Design review of a nanobody against a Niabella response regulatory domain-containing protein

The target was a response regulatory domain-containing protein from Niabella.

Target sequence: MKKDVLIIEDDNDTGYLVAYVLKGAHYEVRRGASASDLEFELSAKLPDVILLDIMLPDGNGIDLCRKIKKSKLTSHIPVIIMSAHQSGNLEAARADGFINKTFRIMEVIASVKRVC

Starting nanobody sequence: QVQLVESGGGSVQAGGSLRLSCAASGTIDDILVMGWFRQAPGKEREGVAALRILSGKTYYADSVKGRFTVSLDNAKNTVYLQMNSLKPEDTALYYCAALVRFVSSLSDPSLWDYWGQGTQVTVSA

Predicted structure:
Amino acid sequence: MKKDVLIIEDDNDTGYLVAYVLKGAHYEVRRGASASDLEFELSAKLPDVILLDIMLPDGNGIDLCRKIKKSKLTSHIPVIIMSAHQSGNLEAARADGFINKTFRIMEVIASVKRVC
Amino acid sequence: QVQLVESGGGSVQAGGSLRLSCAASGTIDDILVMGWFRQAPGKEREGVAALRILSGKTYYADSVKGRFTVSLDNAKNTVYLQMNSLKPEDTALYYCAALVRFVSSLSDPSLWDYWGQGTQVTVSA
Repeated sequence: MKKDVLIIEDDNDTGYLVAYVLKGAHYEVRRGASASDLEFELSAKLPDVILLDIMLPDGNGIDLCRKIKKSKLTSHIPVIIMSAHQSGNLEAARADGFINKTFRIMEVIASVKRVC
Repeated sequence: QVQLVESGGGSVQAGGSLRLSCAASGTIDDILVMGWFRQAPGKEREGVAALRILSGKTYYADSVKGRFTVSLDNAKNTVYLQMNSLKPEDTALYYCAALVRFVSSLSDPSLWDYWGQGTQVTVSA
């Protein structure tokens, strides 16, 4: 069965390309644009990995990653943080990986493969 | 390892039209964005139009919206800039540029990977 990747990213250009790349690498992909979308998608079906932007319109990805890792229901799910510039507190959030938002296509695939 | 060659520049009177072409060669499968910048004498290079190859989404500077159209011919690996209703303020050296990385902000010339040599557009009053 294909691994299911949940992408939470409010920038449509970023989200489009990341989804396109992962679908081409034979992943199932769901997309959301907000902390609210993350909550909804997690309640619908637990993904195999989450790609999570730090800067969301209704929340902070670092804080959301902490919540994911503290919950017994979701703590097993790898979380890859996506950021343009800020890499501090990734260890404190217990993120499993990091993607700079200035990326080559293969960096996205490699990051997901490393945690799945 | 991408080469970009512009053509189609020239002189026109205000209100006229020109069509610029930019042919890409080399490792063109890596290109994610193609775009146009311009630089008038004494001014900084500024973004004019861009096209994201995979999505087809286009972007325009406010000063050219409604007058300029960027488009792509995948078969020829060529991006075009159709410039209508030209004004003297559009006089500049026009550059084609390409990105082989994802970049969310397309207006900053320092982020672009490859550049053409430029083609002159001159619009007389």

All structures and outcomes described here were computed, and none was measured in an experiment.

The first variant combined S55R in the nanobody's CDR2 with F102Y in CDR3, and the modelled interface deteriorated sharply. In the starting design, S55 rested against target Y16. F102 lay against target helix residues D13, T14 and L17 and against target loop residue F103, with which it also formed a backbone-to-backbone hydrogen bond. The variant could not be placed reliably on the target, so its contacts were unknown, and this pairing alone could not show which substitution was responsible.

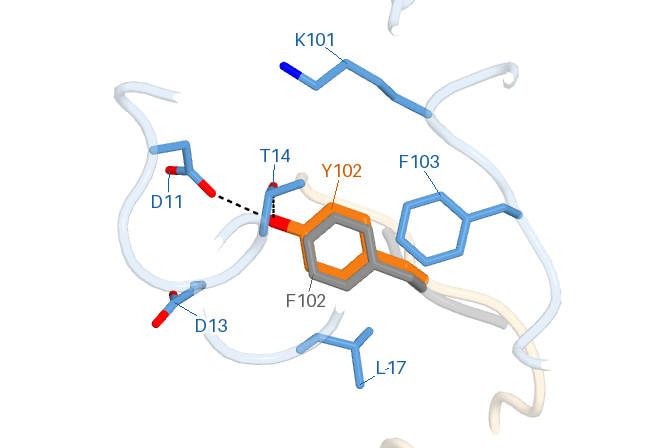
F102Y is shown among target D13, T14, L17 and F103, with the old side chain in gray, the new one in orange and target residues in blue. Here and below, any dashes link polar atoms that lie close in one sampled model; the text follows the consensus of the predictions, so the two can differ.

Made alone on the starting design, F102Y gave a large predicted loss. Tyrosine keeps the aromatic ring and adds only a hydroxyl, yet the model no longer settled on a binding position. The surface formed by target L17 and F103 is hydrophobic, so the hydroxyl may have lacked either room or a hydrogen-bonding partner there.

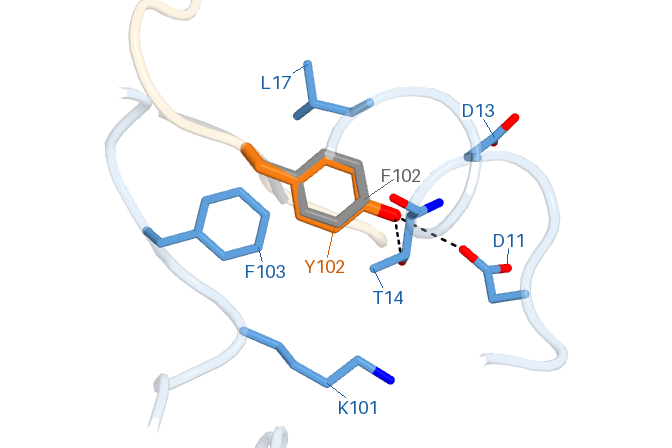
The F102Y substitution is drawn with target D11, D13, T14, L17, K101 and F103.

Pairing S55Y with F102R also made the modelled interface much worse than that of the starting design. A bulky ring replaced the small serine beside target Y16, and a flexible, charged chain replaced the phenylalanine against target L17 and F103. No dependable structure emerged. Burying a charge against those hydrophobic residues would plausibly be costly, although the effect of S55Y could not be separated out.

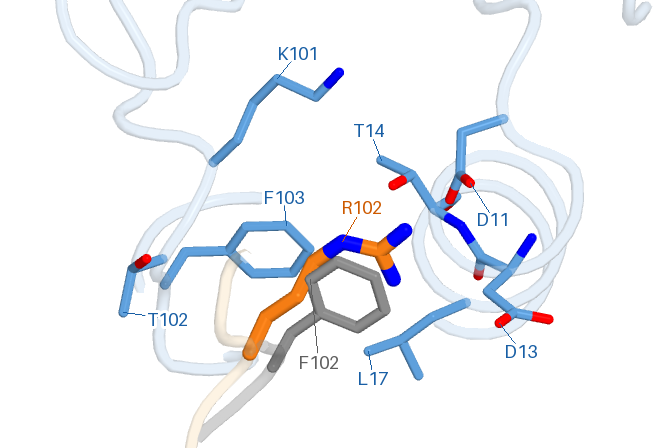
F102R is shown near target D13, T14, L17 and F103, with the variant laid onto the earlier design's pose.

Next came S55R by itself, which brought a predicted loss, though a smaller one than the preceding variants. The serine had touched target Y16, while the arginine's contacts could not be read because the complex was uncertain. Its very long, charged side chain may have been hard to accommodate against the target helix, even with acidic target D13 nearby.

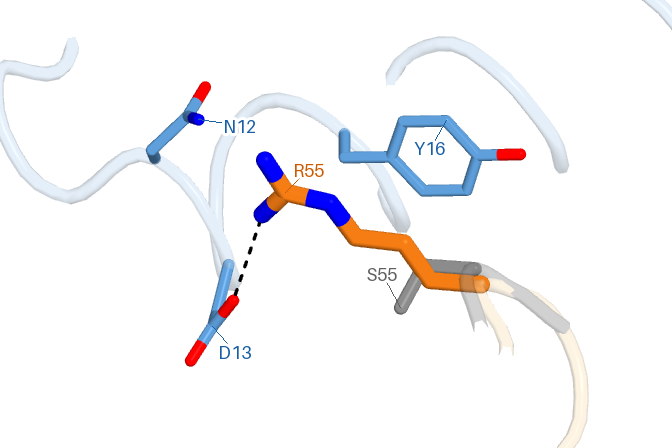
S55R is shown beside target N12, D13 and Y16.

With Y59F and F102W together, the modelled interface deteriorated greatly. Y59F removed the CDR2 hydroxyl that had hydrogen-bonded to target D13, and F102W put a larger ring system where phenylalanine had fitted against target T14, L17 and F103. Crowding by tryptophan was a possible cause, but no trustworthy complex was obtained and neither substitution was isolated. The starting sequence remained the best design so far.

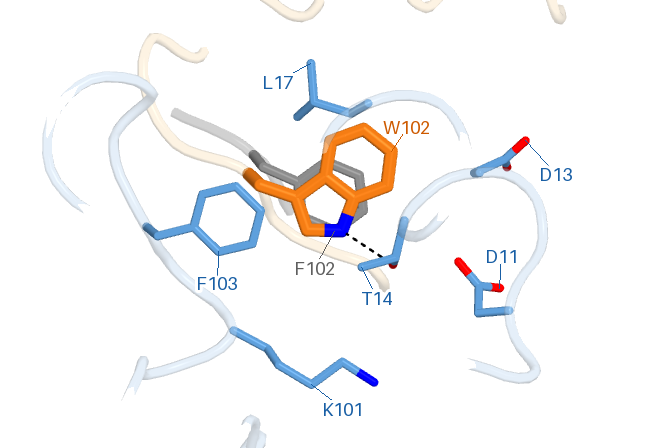
F102W is drawn among target D13, T14, L17 and F103.

The combination of K57S in CDR2 and S104T in CDR3 improved the modelled interface. K57 had formed a salt bridge with target D13, and the shorter S57 made a hydrogen bond to it instead, while the bond from nanobody Y59 to that aspartate disappeared. S104 had only grazed target D11, whereas T104, with its extra methyl group, lightly touched target T14 and K101 as well. A compact polar group may have fitted better beside the aspartate, or threonine may have filled a little space at the edge of the site. Both substitutions were carried forward in the best design so far.

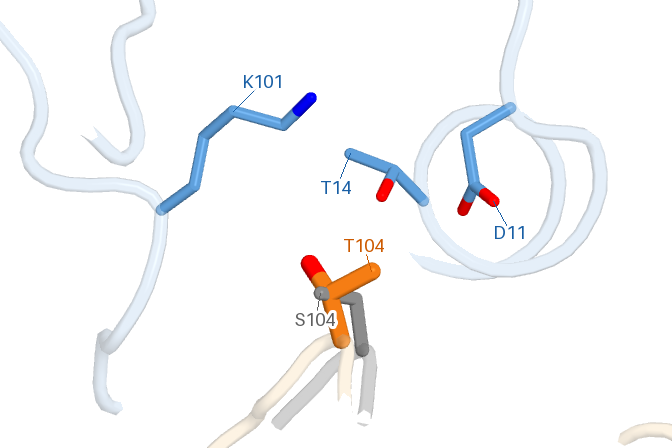
S104T is shown with target D11, T14 and K101.

On that background, F102P produced a large predicted loss and was dropped. The nanobody could no longer be positioned with any certainty. Proline lacks the broad ring that had covered target L17 and F103, has no backbone NH to donate and restricts the shape of a loop. It could therefore have disturbed both the packing and the backbone hydrogen bond to target F103.

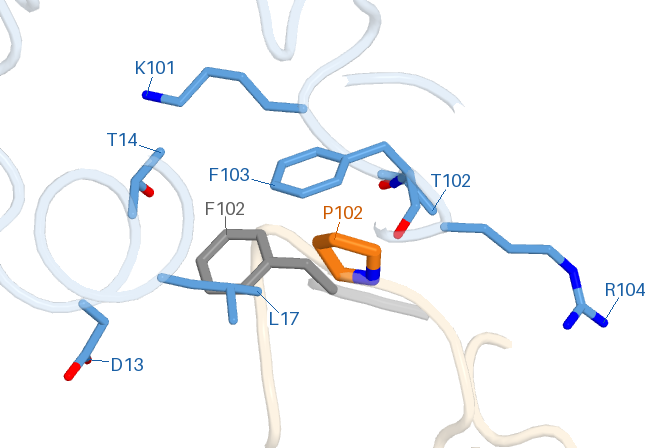
F102P is shown near target T14, L17 and F103, with the variant superimposed on the earlier design's pose.

A variant carrying L32M in CDR1 and S55A in CDR2 fell far below the best design so far in the predictions. L32 had leaned on target I105 and S55 on target Y16, and no reliable contacts could be assigned to their replacements. Methionine is more flexible than leucine, and alanine lacks serine's hydroxyl, so either looser hydrophobic packing or the loss of a polar group might have mattered.

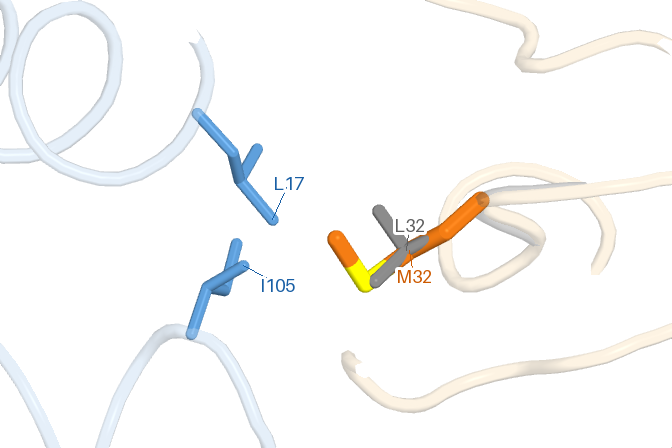
L32M is drawn beside target L17 and I105, with the variant laid onto the earlier design's pose.

When L32I was combined with V103I in CDR3, the modelled interface again deteriorated severely. L32 had been in contact with target I105, while nanobody V103 had only brushed target K101 and T102. Both substitutions preserved hydrophobic character, one moving a branch point and the other adding a carbon, yet the binding position became uncertain. Shape may have mattered, but the earlier contacts did not explain so large an effect.

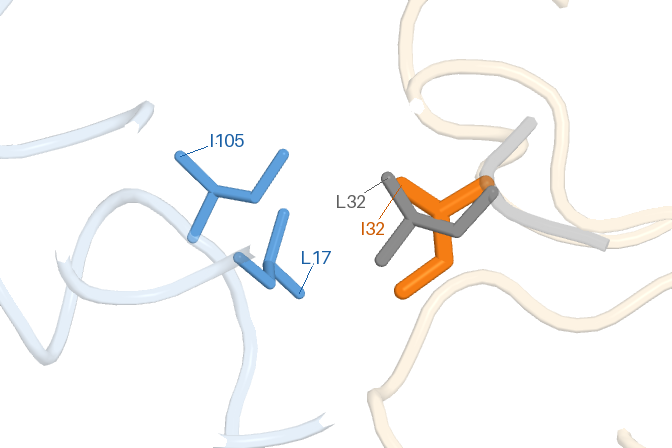
L32I is shown next to target L17 and I105.

R52Y with F102R led to a heavy predicted loss. In CDR2, R52 had lain against target D13 and formed a salt bridge with it, which neutral tyrosine cannot do. F102R simultaneously removed the aromatic ring from target L17 and F103. The variant had no convincing placement, probably because it gave up a charge pair, hydrophobic packing or both, and neither substitution was kept.

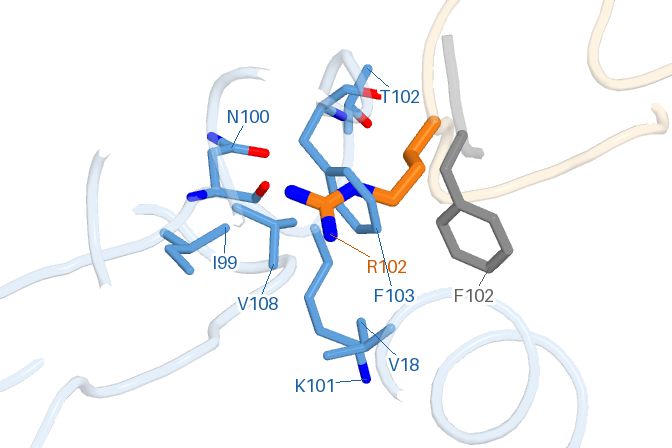
F102R is shown with target V18, I99, F103 and V108, with the variant overlaid on the earlier design's pose.

L54V in CDR2 with R101K in CDR3 yielded a predicted gain. L54 had rested on target Y20, whereas the shorter V54 met target Y16, L17 and Y20 along one face of the helix. R101 had contacted target T102 and F103, and K101 kept the positive charge while lying against target T102 and R104. Either valine's broader contact or lysine's slimmer tip beside a basic target loop could have helped, but the variant did not distinguish them. Both joined K57S and S104T in the best design so far.

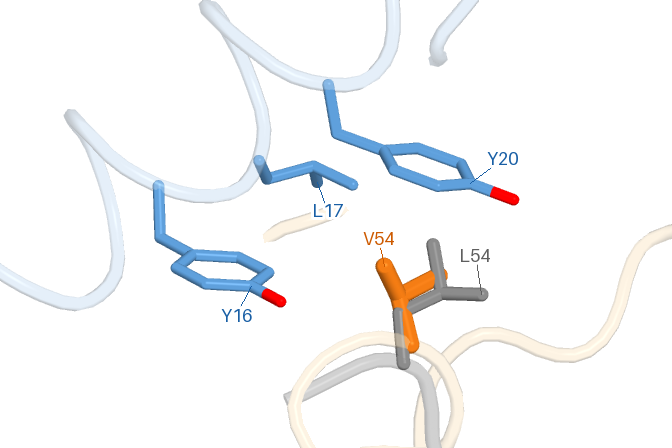
L54V is drawn against target Y16, L17 and Y20.

Introducing L32M and F102M into this design made the modelled interface far worse. The contacts of L32 with target I105 and of F102 with target D13, T14, L17 and F103 gave way to an uncertain arrangement. Since methionine is also hydrophobic, the result suggested that at least one of these positions needed a particular shape as well as a nonpolar surface.

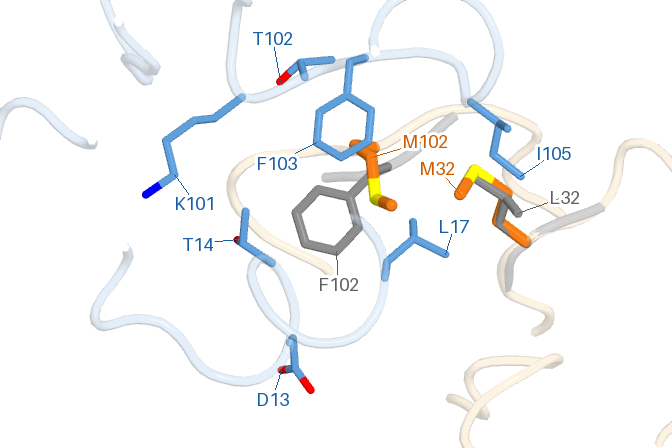
F102M and L32M are shown near target L17, F103 and I105, with the variant laid onto the earlier design's pose.

F102Y was then tried alone on the best design so far, and the predicted loss was once more large. Phenylalanine had retained its original packing and its backbone hydrogen bond to target F103, while the tyrosine variant could not be docked convincingly. The gains made elsewhere apparently did not make the extra hydroxyl tolerable.

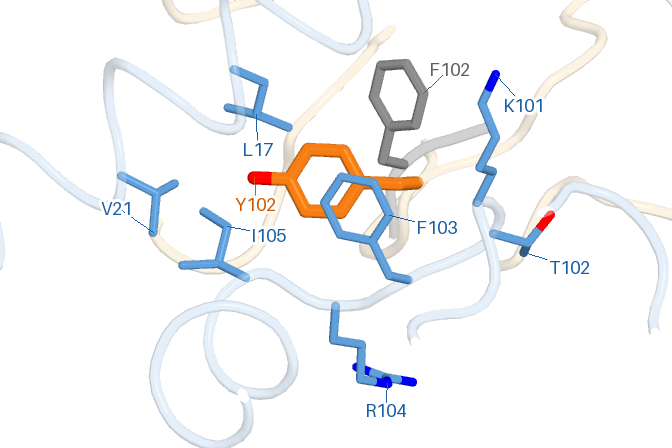
F102Y is drawn with target L17, V21, F103 and I105, with the variant superimposed on the earlier design's pose.

With the single substitution S55Q, the modelled interface improved. Serine had contacted only target Y16. Glutamine kept that contact, reached target D13 and formed a hydrogen bond to its backbone. Its neutral amide seemed to offer suitable reach and hydrogen bonding without the charge and greater length of arginine. S55Q was carried forward in the best design so far.

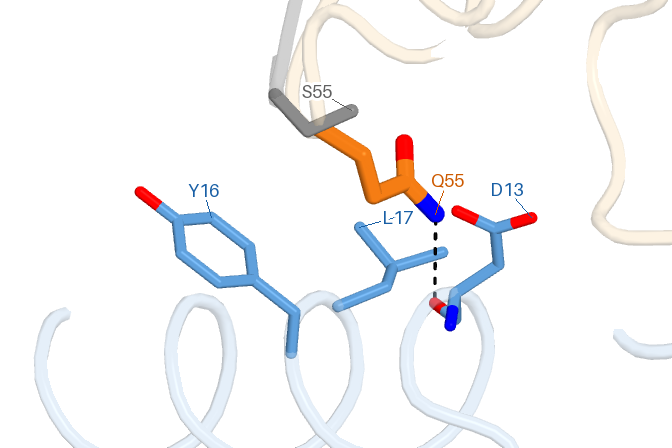
S55Q is shown beside target D13, Y16 and L17.

The reversion V54L left the modelled interface essentially unchanged. Leucine again touched only target Y20, giving up valine's contacts with target Y16 and L17, so those contacts appeared to add little. This hinted that R101K had contributed more to the earlier paired gain, although Q55 was now present and could have altered the comparison. V54 was retained.

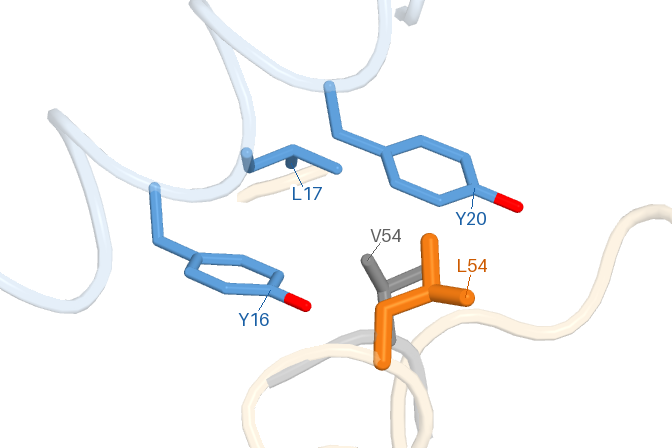
V54L is drawn with target Y16, L17 and Y20.

The best design overall carried L54V, S55Q, K57S, R101K and S104T. Its modelled interface was far better than that of the starting nanobody and was predicted with confidence.

Final nanobody sequence: QVQLVESGGGSVQAGGSLRLSCAASGTIDDILVMGWFRQAPGKEREGVAALRIVQGSTYYADSVKGRFTVSLDNAKNTVYLQMNSLKPEDTALYYCAALVKFVTSLSDPSLWDYWGQGTQVTVSA

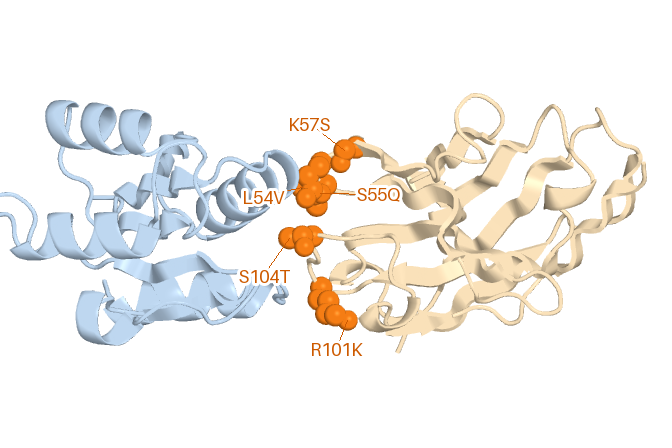
The whole final complex is shown with the target in pale blue, the nanobody in pale orange and the side chains that differ from the start as orange spheres.

Above all, the predictions favored phenylalanine at nanobody position 102, packed against target D13, T14, L17 and F103 and hydrogen-bonded through its backbone to target F103. Around target D13, they favored a polar set in CDR2, with R52 supplying a salt bridge, S57 a hydrogen bond and Q55 a bond to the backbone. Of the gains, only that from Q55 was isolated. The preferred design also had leucine at 32 against target I105 and an aliphatic residue at 54 against target Y20, where valine and leucine served about equally. Along the target loop, nanobody K101 rested on target T102 and nanobody T104 on target K101.

The clearest things to avoid, according to the predictions, were tyrosine or proline at nanobody position 102 and arginine at 55, each of which caused a loss alone. Arginine, tryptophan and methionine at 102, tyrosine and alanine at 55, and the substitutions at 32, 52, 59 and 103 appeared only in pairs with large predicted losses, so they warranted caution without being individually ruled out. Overall, the modelled target favored a binder that kept the phenylalanine in place and refined the polar and peripheral contacts around it.